# Shaping a minibinder against a bacterial dehydratase

The starting design is a helical minibinder of 63 residues, and the prediction cannot say with confidence how it sits on its target, a putative pterin-4-alpha-carbinolamine dehydratase from Alphaproteobacteria. Every structure and every effect on binding here is computed, not measured.

Target: MPHATPLTDEQRAELGQDHPHWTAVEGRDALTCRFTGANFIHAWGFMSAVALEAEKLNHHPEWSNVYKTVDITLTTHDTGGLSNLDQRLIAKIDALANRLGLTIVGGGPAAGQGG

Starting design: MSFKEIYEEILEYLDDNARVLLREFVEQFKKIFEKKGNDSEEEFDKELRKYLSAILESLKEDQ

In silico complex, binder last:
């Protein structure tokens, strides 16, 4: 089982620079991002690819899918917030989205109220 | 080259649980592809390879 360690301030800054579409979730130490595909199979195929990486890492997102839209939120329960496992999975998710040609929208329903 | 060679290579990176997920992905992809009325094996292979190639590259980068 991979070991989760809380992110340092420097690692948090690097994550924000490297993955700028991921936004803070109000009231939690968590990041969220919205992705859109061209259609359902595109979104579902993306989720399936992410699921394989999540299973390999034994670290799984909080996520939802409605038609071509996928919302992904990451945090680590065991550390009470963002950890190295979240950082690693975010990098995999963004890379998969780019390789598969999904639009990285950012934000999403978990990012805030009243949007 | 067919998606099957990429699929087999992906299996080498996966445990049993992840292999089940991969199999389900391919089976459901085929069902959805056929439901849209496309019976071309070449088009199916072409579309599926996009996803399998992305998966394989991702799996190789963090090993």
């Amino acid at each position: 089982m991979p070991h989760a360690t809380p992110l340092t301030d420097e690692q948090r800054a690097e994550l924000g620079q490297d993955h700028p579409h991921w936004t803070a979730v109000e009231g939690r130490d968590a990041l969220t991002c919205r992705f859109t595909g061209a259609n359902f199979i595109h979104a579902w195929g993306f989720m399936s690819a992410v699921a394989l990486e999540a299973e390999k890492l034994n670290h799984h997102p909080e996520w939802s899918n409605v038609y071509k839209t996928v919302d992904i939120t990451l945090t680590t329960h065991d550390t009470g917030g963002l950890s190295n496992l979240d950082q690693r999975l975010i990098a995999k998710i963004d890379a998969l989205a780019n390789r598969l040609g999904l639009t990285i929208v950012g934000g999403g329903p978990a990012a805030g109220q009243g949007g | 080259m067919s998606f099957k060679e990429i699929y087999e290579e992906i299996l080498e990176y996966l445990d049993d649980n992840a292999r089940v997920l991969l199999r389900e992905f391919v089976e459901q992809f085929k069902k959805i592809f056929e439901k849209k009325g496309n019976d071309s094996e070449e088009e199916f292979d072409k579309e599926l390879r996009k996803y399998l190639s992305a998966i394989l590259e991702s799996l190789k980068e963090d090993q």

Each new design makes one substitution in the parent, meaning the best binder so far.

## Along binder helices 2 and 3

Problem: If the parent acquires Leu59→Gln, which way does predicted binding move?

Solution: Upward, and this design becomes the parent. The binder now has a credible placement, with Gln59 on helix 3 hydrogen bonding to the target's Glu53 and Lys56. An amide can donate and accept hydrogen bonds, which leucine's side chain cannot.

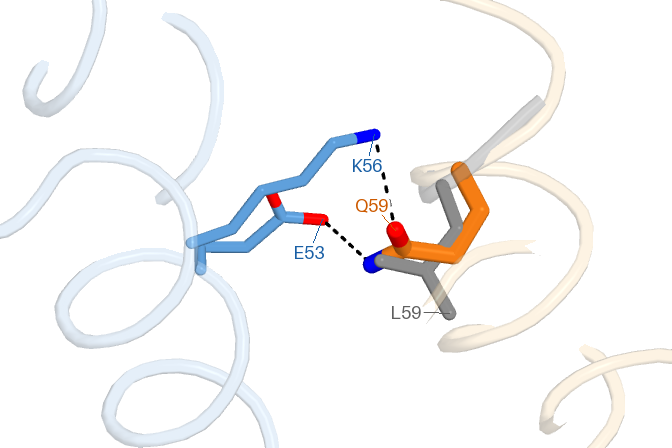
Leu59→Gln beside target Glu53 and Lys56, with the old side chain gray, the new one orange and target residues blue. Throughout, dashed lines are the polar contacts of just the one model drawn; the text counts only contacts that most of the models share.

Problem: Which way does predicted affinity go with Tyr51→Phe?

Solution: Sharply downward. Tyr51, on helix 3, rests against the target's His42, Gly45 and Leu100. Removing just its hydroxyl leaves the binder's placement uncertain, a loss those contacts alone do not explain.

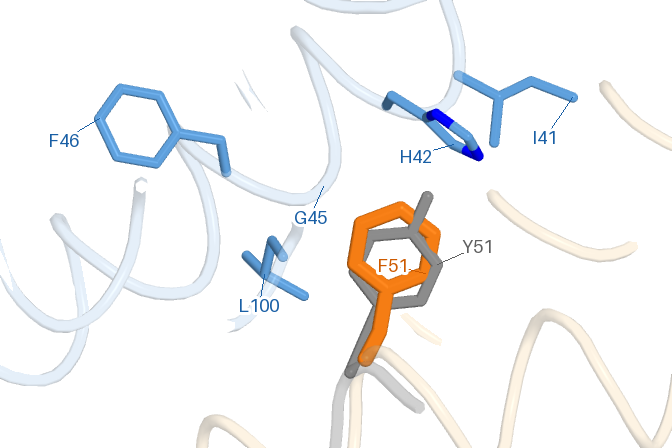
Tyr51→Phe near target His42, Gly45 and Leu100.

Problem: What is the verdict on Phe25→Leu?

Solution: Highly detrimental to modelled binding. Phe25, on helix 2, covers the target's Trp44, Gly45 and Ser48, and with leucine no reliable arrangement emerges. A broad, flat ring probably fits this surface better than a smaller, branched chain.

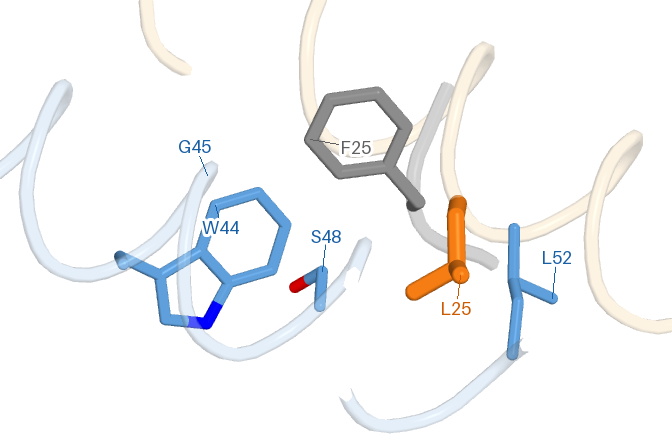
Phe25→Leu near target Trp44, Gly45 and Ser48.

Problem: Does Ala54→Leu retain, exceed or fall short of the parent's predicted binding?

Solution: It falls far short. Ala54, on helix 3, tucks against the target's Arg99 and Leu100. With leucine the binder no longer docks convincingly, suggesting too little room for the added bulk.

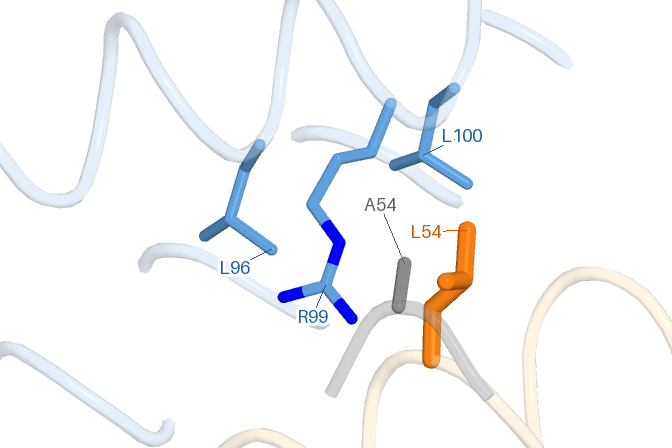
Ala54→Leu near target Leu96, Arg99 and Leu100.

Problem: Is computed binding lower or higher after Ile32→Leu?

Solution: Essentially the same, so the parent keeps isoleucine. Both isomers reach from helix 2 to the target's Ile41 and Trp44, offering similar hydrophobic surface.

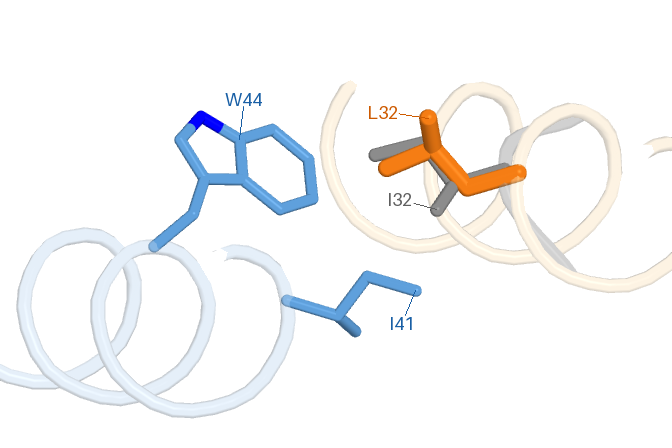
Ile32→Leu beside target Ile41 and Trp44.

## Around the target's Leu52 and Glu55

Problem: Does Ala18→Leu make the modelled complex less stable?

Solution: No, it becomes more stable, and Leu18 is kept. Alanine, early in helix 2, only grazes the target's Leu52 and Glu55, while leucine presses against both and reaches Lys56. That apparently outweighs two lost contacts, binder Asn17 with target Glu55 and binder Leu22 with target Leu52.

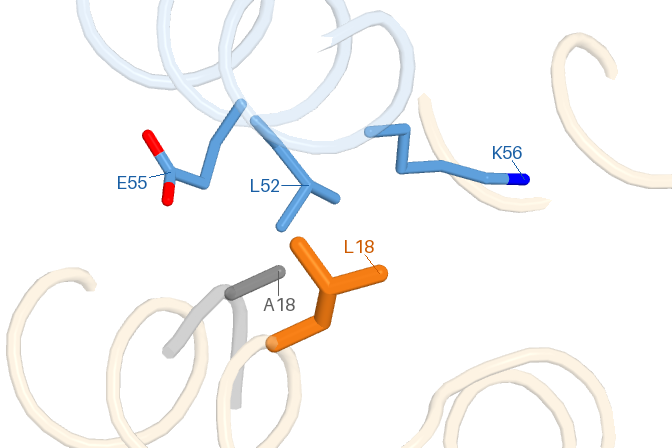
Ala18→Leu beside target Leu52, Glu55 and Lys56.

Problem: Suppose the parent takes on Leu21→Met. Where does predicted binding go?

Solution: Strongly upward, and Met21 carries forward. On helix 2, it keeps leucine's contacts with the target's Leu52 and Glu55 and adds Ala51. Its longer, flexible chain probably settles where branched leucine cannot.

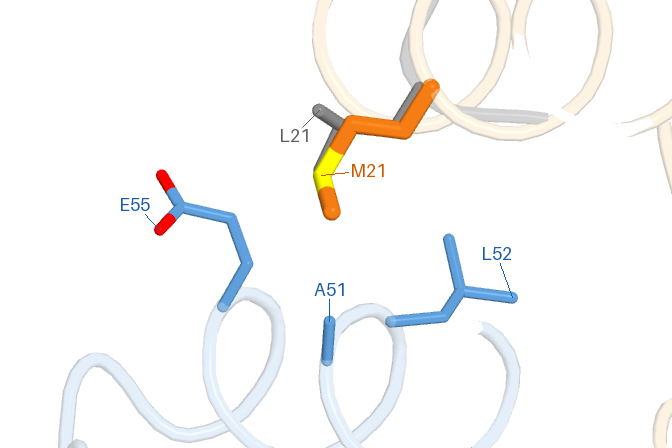
Leu21→Met beside target Ala51, Leu52 and Glu55.

## The edges of the interface

Problem: In which direction does Glu57→Met move computed affinity?

Solution: Downward. Both side chains lean from helix 3 onto the target's Arg99, so the contacts give no clear reason for the drop.

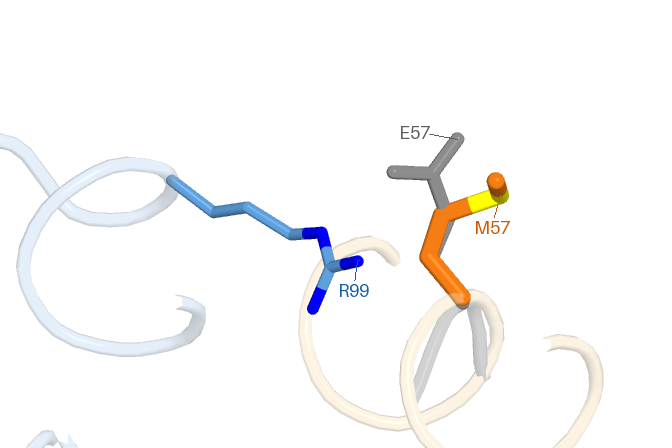
Glu57→Met beside target Arg99.

Problem: What is the verdict on Ile32→Leu in the current parent?

Solution: Beneficial in the prediction, and Leu32 is adopted. It still meets the target's Ile41 and Trp44, but binder Lys36 now also touches that isoleucine. A previously neutral substitution can help once other positions change, perhaps because the helix sits a little differently.

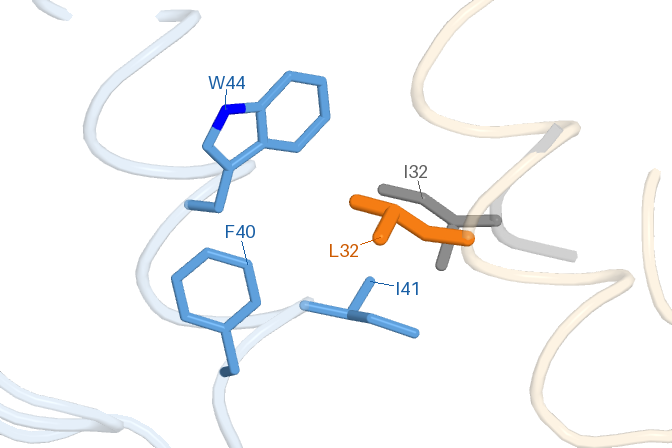
Ile32→Leu near target Phe40, Ile41 and Trp44.

Problem: Does Gln59→Phe match, beat or trail the parent's predicted binding?

Solution: It roughly matches it, and glutamine stays. The ring replaces hydrogen bonds to the target's Glu53 and Lys56 with packing against both and Leu52. Binder Ile55 also gains target Leu52, while binder Ser58 loses a hydrogen bond to target Lys92. The trades seem to cancel.

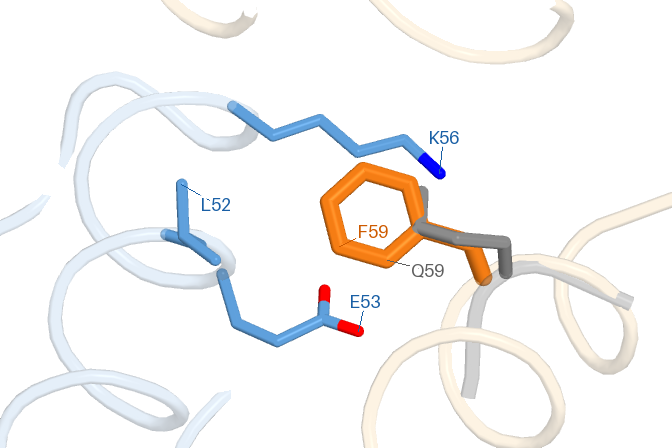
Gln59→Phe beside target Leu52, Glu53 and Lys56.

Problem: Is modelled binding lower or higher after Asp62→Pro?

Solution: Much lower. Asp62, at the end of helix 3, forms salt bridges with the target's Lys56 and Lys92, despite lying near the like-charged Glu53. Proline only brushes target Lys92, which loses a hydrogen bond with binder Ser58 and pairs with binder Glu61. The missing charge and proline's poor fit in helices may both contribute.

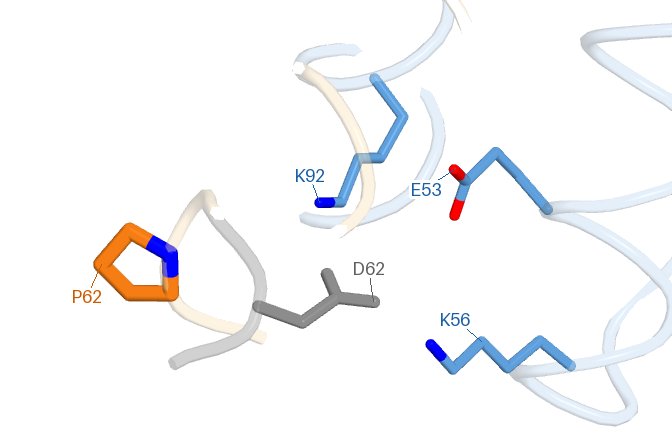
Asp62→Pro near target Glu53, Lys56 and Lys92.

## Across the target's helical face

Problem: Does Tyr51→Phe destabilize the current parent's predicted complex?

Solution: Yes. This time the binder stays in place, and phenylalanine meets the same target residues as tyrosine: His42, Gly45 and Leu100. The hydroxyl again seems to matter, though no hydrogen bond to the target accounts for it.

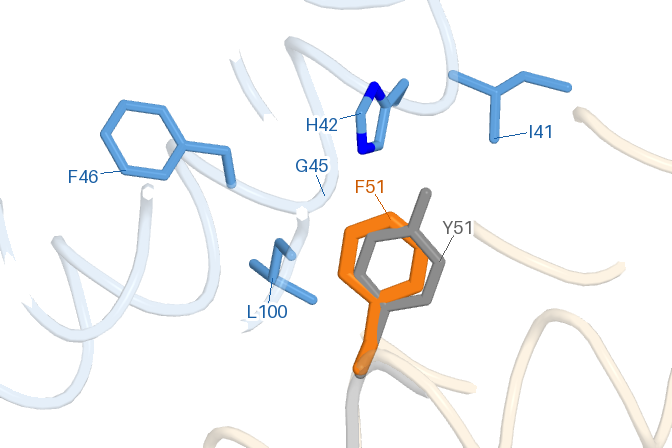
Tyr51→Phe among target His42, Gly45 and Leu100.

Problem: If the parent acquires Gln59→Tyr, which way is binding expected to move?

Solution: Steeply downward. Tyrosine lies against the target's Glu53 and Lys56 without glutamine's hydrogen bonds. Binder Tyr13 gains a backbone hydrogen bond with target Lys56, but binder Asp62 loses its salt bridge to that lysine, and binder Leu18 leaves target Leu52. Since phenylalanine is tolerated, the extra hydroxyl may force this rearrangement.

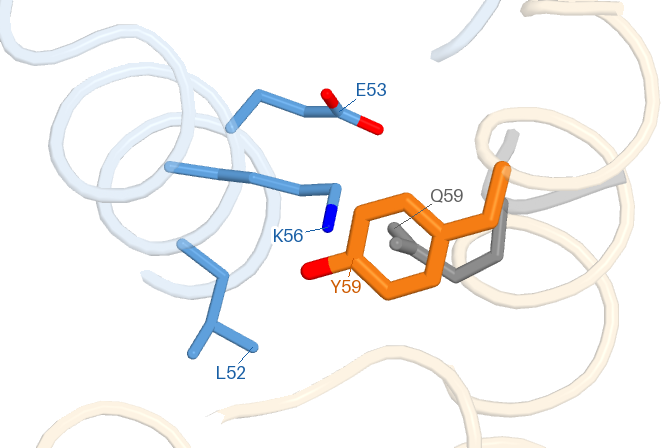
Gln59→Tyr near target Leu52, Glu53 and Lys56.

Problem: Where does predicted affinity go with Tyr51→Val?

Solution: Downward. Valine keeps the target's Gly45 and Leu100 but misses His42. Binder Phe25, Gln28 and Phe29 all lose target Trp44, while binder Leu32 and Phe33 pick up target Phe40 and Ile41, respectively. Shrinking a helix 3 residue appears to shift helix 2 as well.

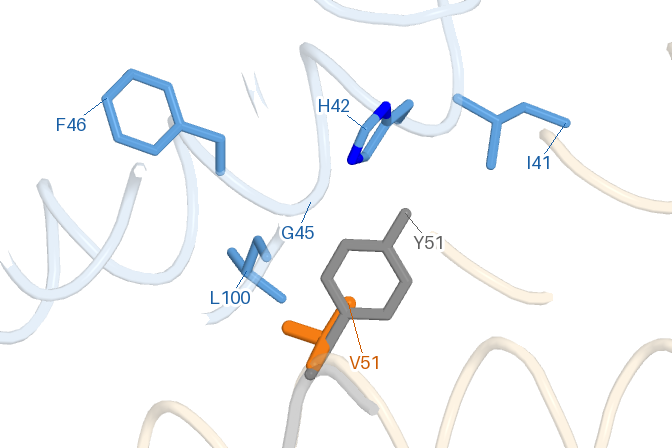
Tyr51→Val near target His42, Gly45 and Leu100.

Problem: What is the verdict on Leu18→Ala?

Solution: Strongly detrimental to computed binding. Back at alanine, this position loses the target's Lys56 and scarcely reaches Leu52 and Glu55. Binder Ile55 gains target Leu52, but binder Phe29 and Tyr51 part from target Trp44 and His42, respectively. Leu18 may therefore steady distant contacts too.

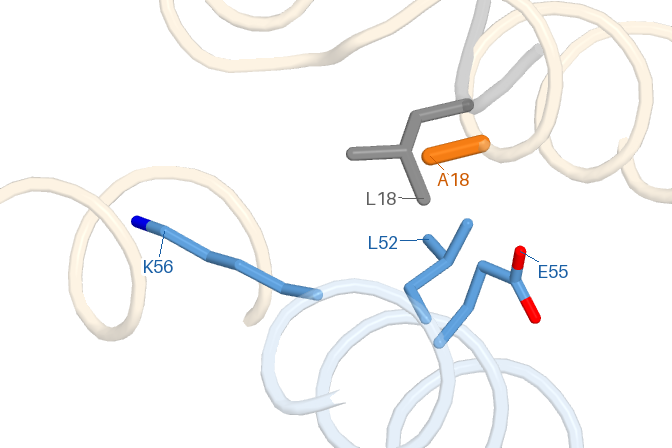
Leu18→Ala near target Leu52, Glu55 and Lys56.

Problem: Does Phe29→Val retain, exceed or fall short of the parent's modelled binding?

Solution: It falls short by a wide margin. Phe29, on helix 2, nestles against the target's Ile41 and Trp44, and with valine the binder finds no dependable position. Valine is probably too short for this patch, and it also favors helices less.

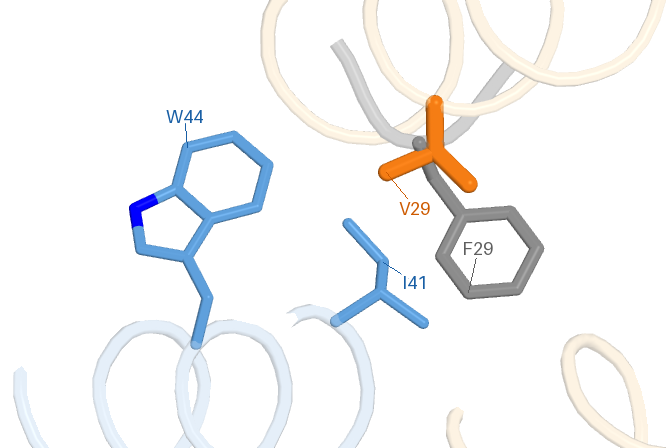
Phe29→Val beside target Ile41 and Trp44.

Problem: Is predicted binding lower or higher after Tyr51→His?

Solution: Far lower. Like valine, histidine holds the target's Gly45 and Leu100 and loses His42, while binder Lys50 newly touches target Leu100. A smaller, more polar ring seems a poor stand-in for tyrosine.

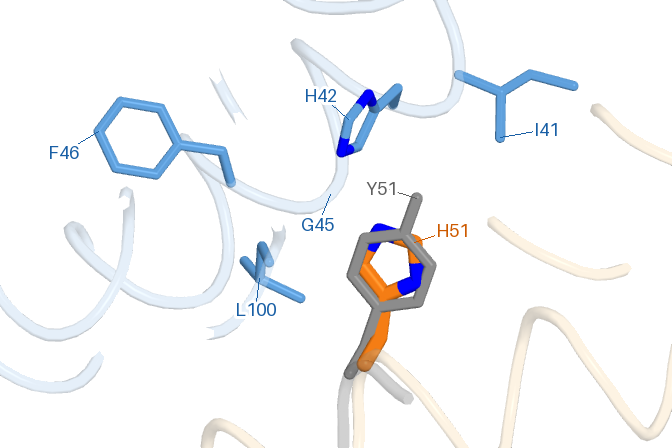
Tyr51→His near target His42, Gly45 and Leu100.

Problem: Does Glu57→Ile make the computed association less stable?

Solution: No, stability is about the same, and the parent is unchanged. Isoleucine rests on the target's Arg99 as glutamate does. Since it is uncharged, lost charge alone is unlikely to explain the earlier drop with methionine.

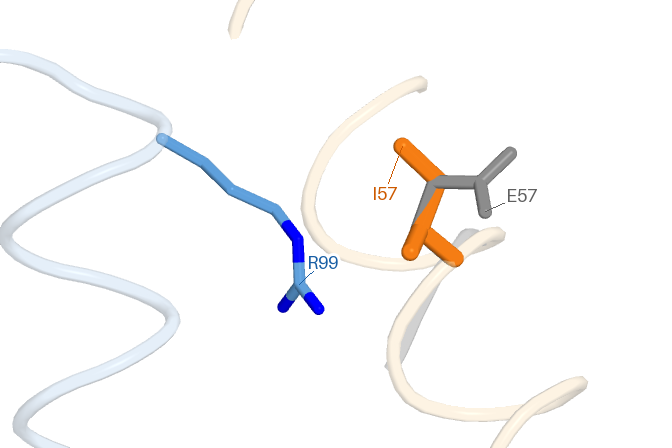
Glu57→Ile beside target Arg99.

Problem: Suppose the parent receives Met21→His. Which way does predicted binding move?

Solution: Downward. Histidine keeps the target's Ala51 and Leu52, loses Glu55, and hydrogen bonds to the target backbone at Ser48 and Leu52. Binder Leu14, Leu32 and Gln59 add packing with target Leu52, Phe40 and Lys56, respectively. These gains may not repay the cost of burying a polar ring in place of methionine.

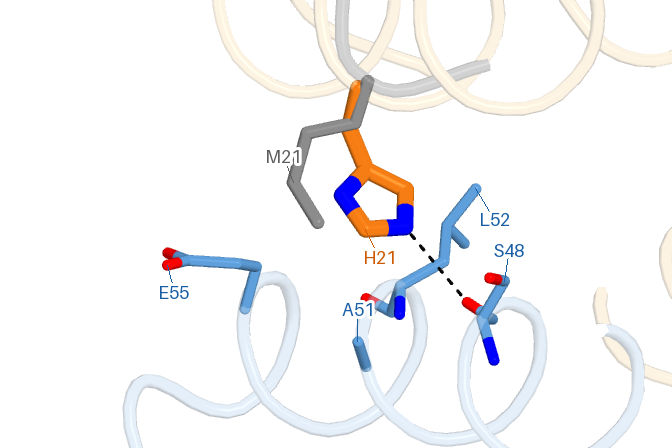
Met21→His beside target Ser48, Ala51, Leu52 and Glu55.

## The whole interface

The best design carries Ala18→Leu/Leu21→Met/Ile32→Leu/Leu59→Gln. It has a confidently modelled interface and is predicted to bind far better than the starting design.

Final design: MSFKEIYEEILEYLDDNLRVMLREFVEQFKKLFEKKGNDSEEEFDKELRKYLSAILESQKEDQ

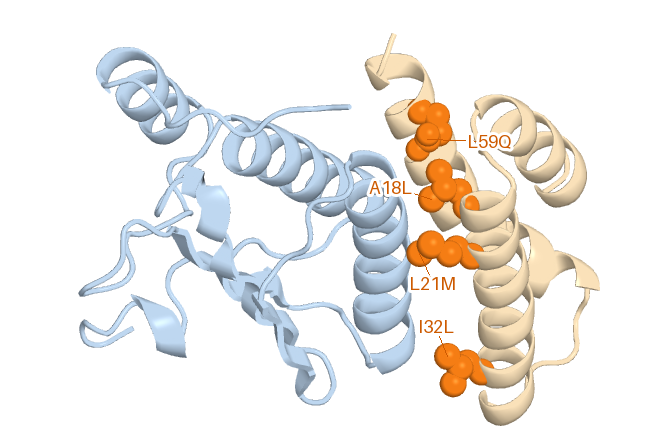
The final complex, with the target pale blue, the binder pale orange and side chains that differ from the start as orange spheres.

The predictions favor a hydrophobic stripe along binder helix 2. Leu18 and Met21 supply the reach to cover the surface around target Leu52, while binder Phe25, Phe29 and Leu32 gather around target Trp44 and Ile41. Leucine at 25 and valine at 29 are poor replacements for the rings.

On binder helix 3, they favor tyrosine at 51 and a small residue at 54, followed by a polar end where Ser58, Gln59, Glu61 and Asp62 meet the target's charged Glu53, Lys56, Lys92 and Arg99. Position 59 tolerates phenylalanine but not tyrosine, and 57 tolerates isoleucine but not methionine. The predictions also argue against alanine at 18, histidine at 21, leucine's bulk at 54 and proline at 62.